# Mutations in a nanobody against a Streptomyces DUF3618 protein

The target is a DUF3618 domain-containing protein from Streptomyces.

Target sequence: MGDTPRDKDKREKAEPAAESRDAAHRSQEITELEEEAMREAKRGTAESLDRALKAAERAAKLRRDSQT

Starting nanobody, numbered sequentially along the chain: QVQLVESGGGSVQAGGSLRLSCAASGYLSSNTVVGWFRQAPGKEREGVAALNVGDGATYYADSVKGRFTVSLDNAKNTVYLQMNSLKPEDTALYYCAAIDFFRTPSGHVGLSLYWGQGTQVTVSA

Predicted complex (target, then binder):
Amino acid sequence: MGDTPRDKDKREKAEPAAESRDAAHRSQEITELEEEAMREAKRGTAESLDRALKAAERAAKLRRDSQT
Amino acid sequence: QVQLVESGGGSVQAGGSLRLSCAASGYLSSNTVVGWFRQAPGKEREGVAALNVGDGATYYADSVKGRFTVSLDNAKNTVYLQMNSLKPEDTALYYCAAIDFFRTPSGHVGLSLYWGQGTQVTVSA
């Protein structure tokens, strides 16, 4: 028995830090998609409208998935 | 929250006309873009026309330019798609969608996306 109770606590705390980094990356991706949607919606072509909708849909999906 | 309800779909012969409506039950801000999209069986969804609520600017796919007109009635919170000189190739399920952009407290762009249920347009040869 070489491990101490503190070693388990360190492993558990490392899990919360990794989850925080993943949440930060997801939040940044959502932000980038929402800004992309605005840029494309303002470009004023049918092709840019398709891109704006796809970006908006992707952002909405990521928001729903992060709430599970 | 905004709900969108499409109406006006149906069957017509080639050369005919239809007018689709997209009625919004809530406020459409000046930062909203309303788009019409269509999807035929076996094809990818495509943008057809759009309107910027704030400045009234309109945009059309090349395949419908000159035949379709998008417009807004502010008093009724309703966006229309007037479809003239219809072709069998226009047969599809037509949707409206609204993308409402806003600023978050942190200064980033946020959006809300609303969809209608769709209305079928069928054009016979």

Every structure and every effect on binding described here comes from computation, not from experiment.

## L111F

Versus the starting design, which is the first incumbent, L111F is predicted to bind far worse. In the nanobody's CDR3, L111 rests against the target's E34 and A56. With phenylalanine there, the complex cannot be modelled reliably. A rigid ring may be too bulky for the space between these two helical residues.

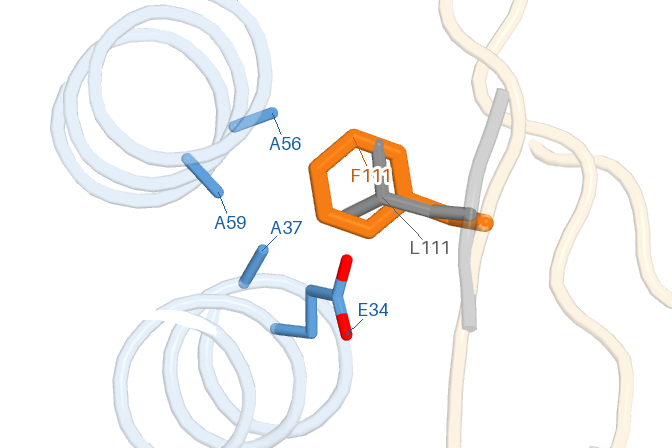
L111F beside the target's E34, A37, A56 and A59, with the old side chain gray, the new one orange and target residues blue. Here and below, any dashes link polar atoms that lie close in one sampled model; a bond that most other predictions lack is treated as absent in the text.

## A50S

Given A50S, the mutant is expected to roughly equal the incumbent in binding. This CDR2 position touches the target's L49 as either alanine or serine, although framework W115 loses contact with the target's L53. The small added hydroxyl seems tolerated but finds no hydrogen-bond partner on the target, and alanine stays.

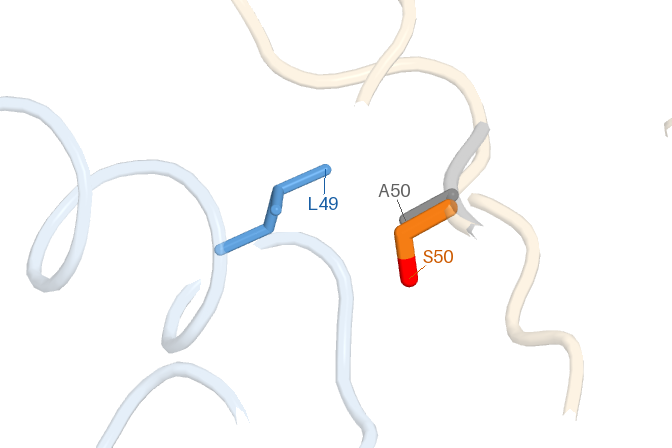
A50S with the target's L49.

## F101Y

The nanobody with F101Y is a much weaker predicted binder than the incumbent. F101, in CDR3, lays its ring across the target's A37, M38 and A41, a nonpolar patch on one face of a helix. The tyrosine mutant has no dependable docked structure. Its extra hydroxyl may crowd the site or be costly to strip of water.

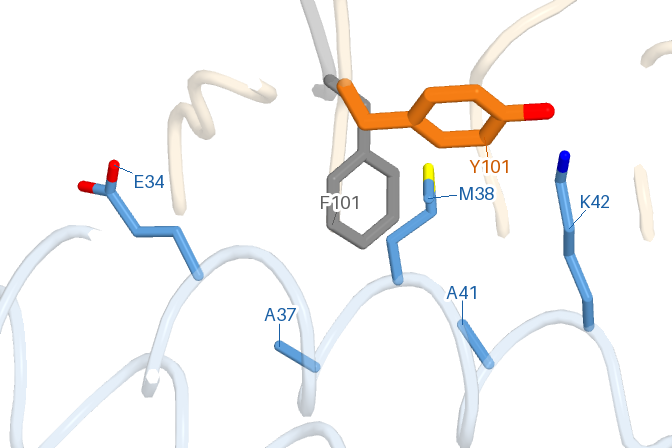
F101Y near the target's A37, M38 and A41.

## G110R

Put simply, G110R leaves predicted binding about where it was. The CDR3 glycine only grazes the target's E34, whereas arginine reaches the target's R63 and lies against it. That adds contact but also brings positive charges together, and the effects may cancel. Glycine is retained.

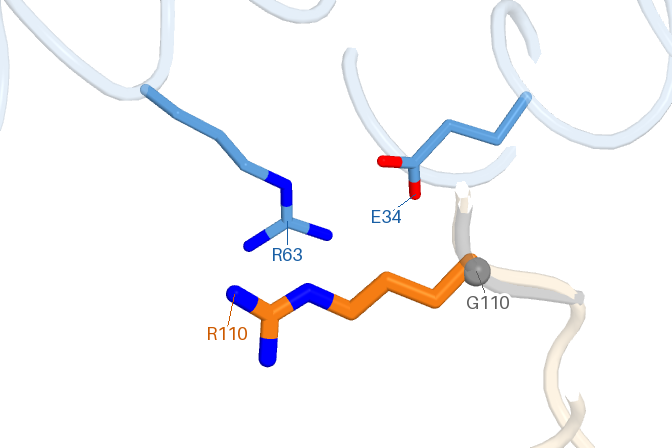
G110R with the target's E34 and R63.

## G110P

Changing the same glycine by G110P greatly loosens the modelled hold on the target. The glancing contact with the target's E34 gives way to a complex with no trustworthy arrangement. Since arginine is accepted here, the likely trouble is proline's effect on the backbone: it restricts the loop's shape and removes an amide hydrogen.

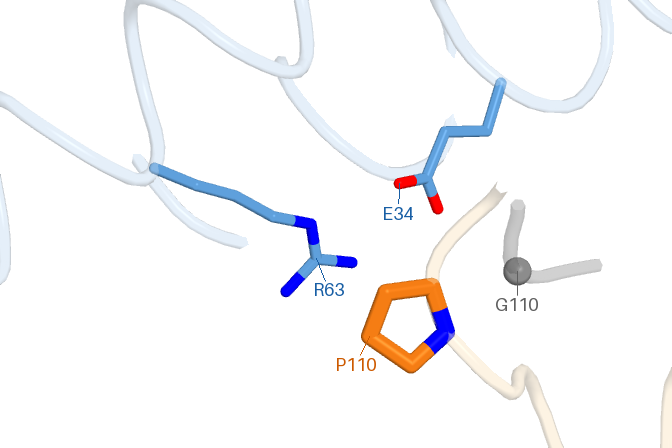
G110P with the target's E34 and R63.

## L111Q

Compared with the incumbent, L111Q binds far worse in the prediction. Leucine's contacts with the target's E34 and A56 have no clear successors, because the mutant cannot be placed with confidence. Glutamine is polar and phenylalanine is not, yet both reach farther than leucine, which suggests that room is limited here.

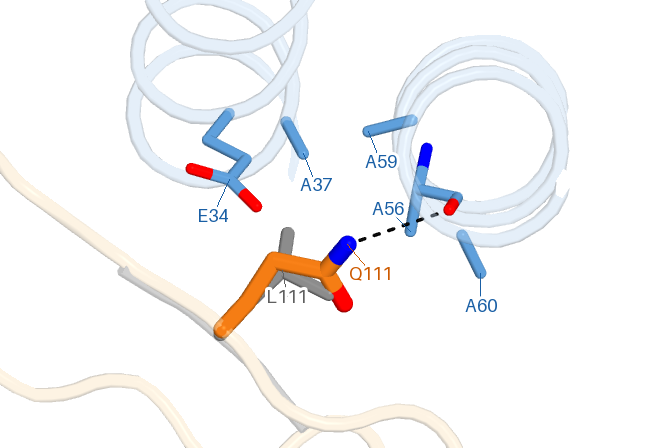
L111Q near the target's E34, A56 and A60.

## L113F

With L113F, the mutant is expected to fall short of the incumbent. L113, in CDR3, meets the target's L53, A56 and E57, while phenylalanine keeps only A56 and E57. In the framework, F37 loses the target's L49 and R45 loses L53, although CDR2's Y59 picks up L49. The ring appears to shift how the nanobody sits without adding a contact of its own in return.

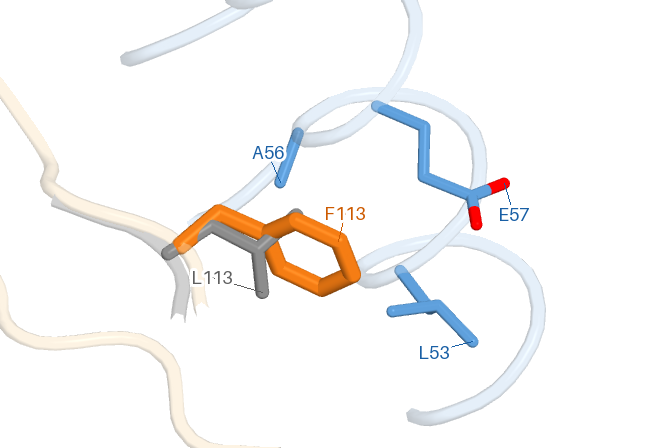
L113F with the target's L53, A56 and E57.

## F101I

F101I gives a far weaker predicted binder than the incumbent. Where phenylalanine covers the target's A37, M38 and A41, isoleucine yields no credible binding geometry. Both side chains are hydrophobic, so the loss probably reflects shape: a shorter chain branched near the backbone cannot reproduce a broad, flat ring.

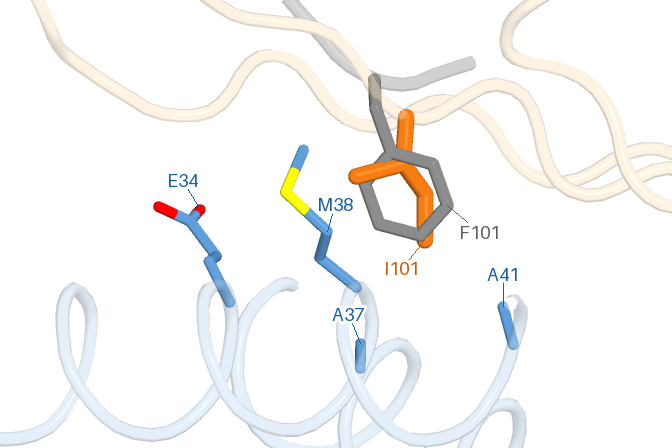
F101I near the target's A37, M38 and A41.

## F101M

In short, F101M is predicted to make the nanobody stick less tightly. Methionine keeps the target's M38 but lets go of A37 and A41. Farther along CDR3, H108 leaves the target's T31, and V109 leaves E34 and E35. These losses suggest that the phenylalanine both covers its own patch and steadies the rest of the loop.

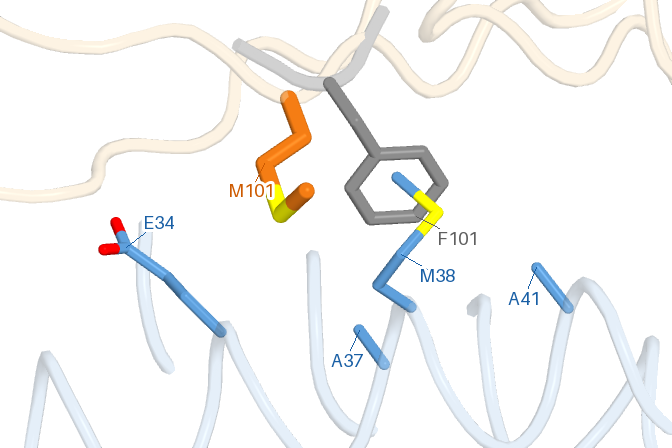
F101M with the target's E34, A37, M38 and A41.

## L111S

The mutation L111S tightens the computed hold on the target. Leucine's packing against the target's E34 and A56 is replaced by hydrogen bonds: the serine side chain bonds to E34, and its backbone bonds to E34 and the target's R63. A small polar residue plausibly lets the loop settle against these charged groups, which the longer glutamine and phenylalanine may prevent. This mutant becomes the incumbent.

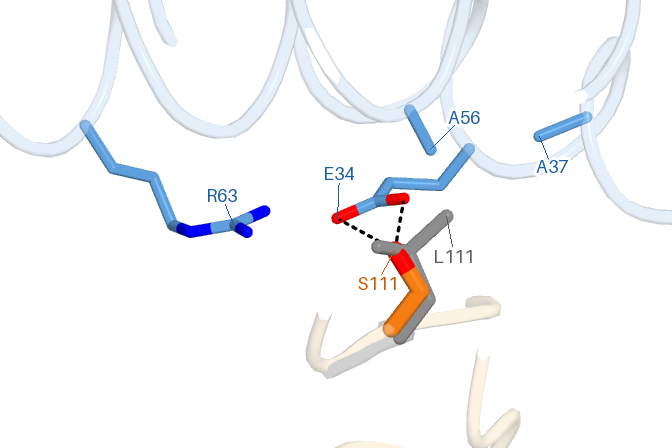
L111S with the target's E34, A56 and R63.

## F101V

Against the new incumbent, F101V is predicted to bind far worse. The ring that spans the target's A37, M38 and A41 is gone, and no reliable model of the complex emerges. Valine shares isoleucine's branching and is smaller still, so it presumably leaves much of the patch uncovered.

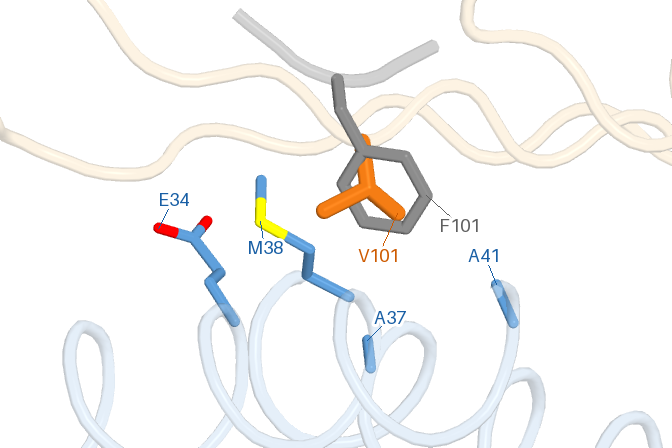
F101V near the target's A37, M38 and A41.

## L113P

Given L113P, binding is expected to fall below the incumbent's. Leucine now touches the target's L53 and E57, whereas proline touches A56 and E57. Framework R45 leaves L53 and moves its salt bridge from E57 to the target's D50. The nanobody's G47 loses its backbone hydrogen bond to D50, while its W115 gains a hydrogen bond to E57. Proline's short reach and constrained backbone may be responsible, though so mixed an exchange leaves the cause uncertain.

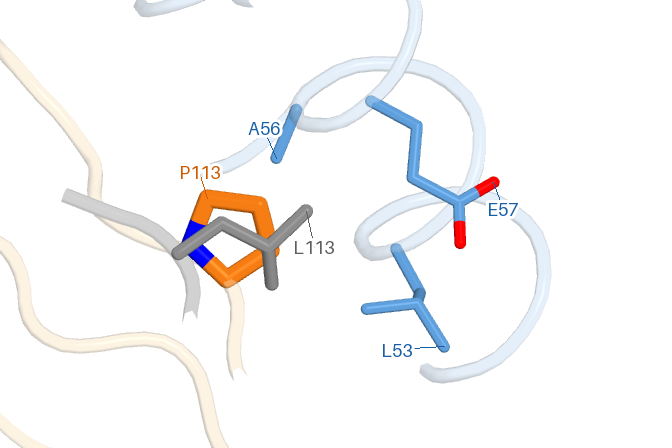
L113P with the target's L53, A56 and E57.

## N52T

The nanobody with N52T is comparable to the incumbent in predicted binding. Neither asparagine nor threonine makes a lasting contact with the target from this CDR2 position, so there is apparently little to gain or lose. Asparagine stays.

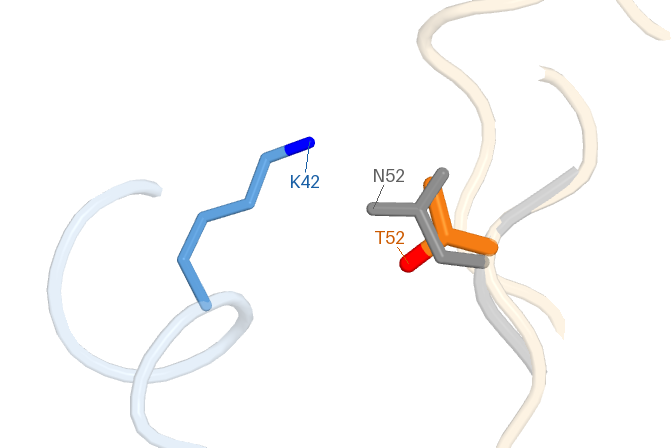
N52T with the target's K42.

## Y59N

Put plainly, Y59N makes the nanobody stick more tightly in the model. In CDR2, tyrosine leans on G44 in a loop of the target. Asparagine keeps that contact, adds T45 and hydrogen-bonds to the backbone of the target's A46. A short amide is well suited to the exposed backbone groups where a helix begins, which may explain the gain.

The interface also shifts elsewhere. CDR1's V33 meets the target's L49, F37 meets D50, and R45 forms a salt bridge with D50. Meanwhile, the nanobody's R45 and L113 leave L53, and G47 loses its hydrogen bond to D50. Y59N joins L111S in the incumbent.

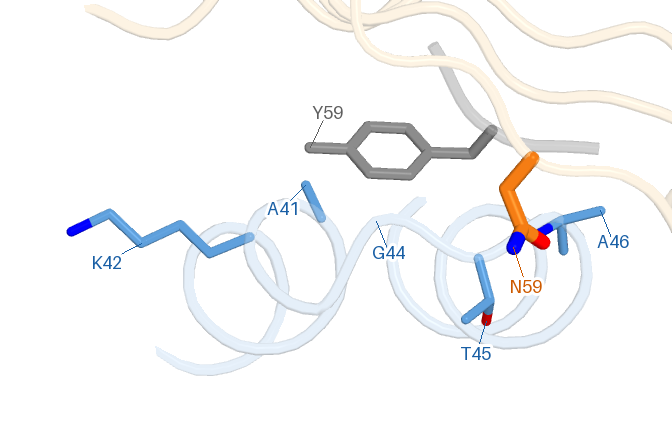
Y59N with the target's G44, T45 and A46.

## G35S

Introducing G35S loosens the predicted hold on the target. Glycine and serine alike only brush the target's L49 from this CDR1 position, so the direct contact explains little. Elsewhere, the nanobody's V33 loses L49, N59 loses T45, and R45 loses its salt bridge with D50. R45 regains L53, G47 recovers its bond to D50, and CDR3's I99 meets the target's A56. The added side chain seems to undo part of the arrangement that came with Y59N, and glycine is kept.

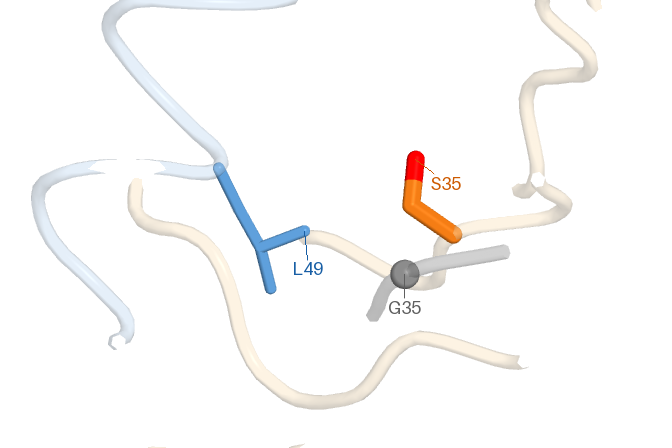
G35S with the target's L49.

## A50L

Versus the incumbent, A50L is predicted to bind about equally well. Alanine touches only the target's L49, while leucine also reaches G44 and T45. The position evidently has room, but the wider contact brings no clear benefit, just as serine brought none. Alanine is retained.

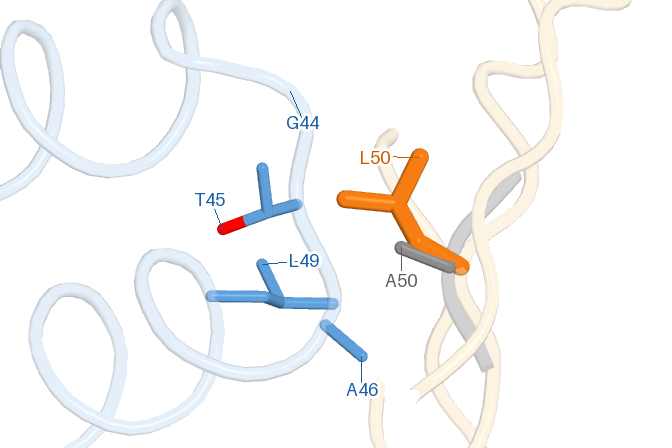
A50L with the target's G44, T45 and L49.

## L113Y

Given L113Y, the mutant is expected to surpass the incumbent. Leucine by now touches the target's A56 and E57, and tyrosine extends along the helix to A60 as well. Framework R45 loses its salt bridge with E57 and comes near the like-charged K54 of the target. The nanobody's I99 also leaves the target's A52, and W115 stops packing against E57.

The longer reach may outweigh these costs, and a hydroxyl suits a surface rich in charged residues. However, the unfavorable L113F was made before L111S and Y59N, so the difference cannot be assigned to the hydroxyl alone. L113Y is carried forward.

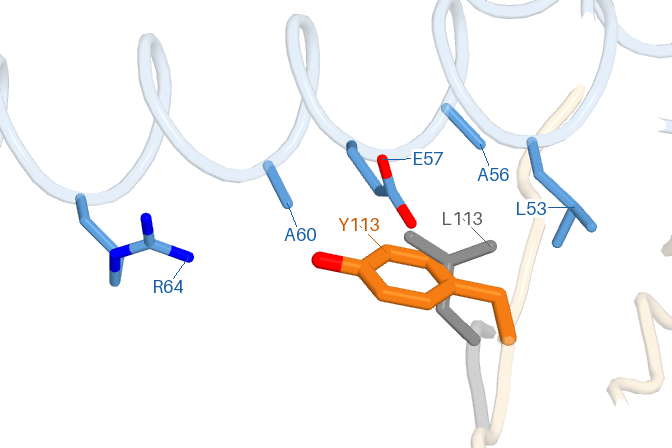
L113Y with the target's A56, E57, A60 and R64.

## What the target wants from a binder

The best design overall is Y59N/L111S/L113Y. Its interface is modelled with confidence, and it is predicted to bind far better than the starting nanobody.

Final sequence: QVQLVESGGGSVQAGGSLRLSCAASGYLSSNTVVGWFRQAPGKEREGVAALNVGDGATNYADSVKGRFTVSLDNAKNTVYLQMNSLKPEDTALYYCAAIDFFRTPSGHVGSSYYWGQGTQVTVSA

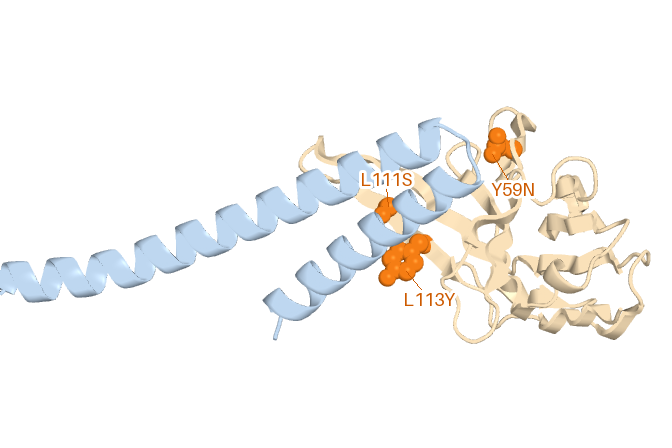
The final complex, with the target pale blue, the nanobody pale orange and the mutated side chains shown as orange spheres.

The predictions favor nonpolar cover for the target's exposed helical faces. The nanobody's F101 spans A37, M38 and A41, and phenylalanine outperforms every replacement tried. Its neighbors in CDR3 continue along that helix, H108 at T31 and V109 at E34, E35 and M38. The target's L49 and L53 are covered by the nanobody's V33, F37, I99 and W115, while R45 pairs with the target's D50 and W115 hydrogen-bonds to E57. These supporting residues were not mutated, so their roles are inferred from contacts alone.

Around that core, the models favor short hydrogen-bonding side chains: serine at nanobody position 111 for the target's E34, and asparagine at 59 for the backbone of A46. With those in place, tyrosine is preferred at 113, where it lies along the target's A56, E57 and A60.

The predictions argue against tyrosine or aliphatic substitutes at nanobody position 101, phenylalanine or glutamine at 111, proline at 110 or 113, and serine in place of G35. Phenylalanine at 113 is also disfavored, at least in the starting sequence. The substitutions tried at 50 and 52, like arginine at 110, make little computed difference, so touching more of this target is not enough by itself to improve predicted binding.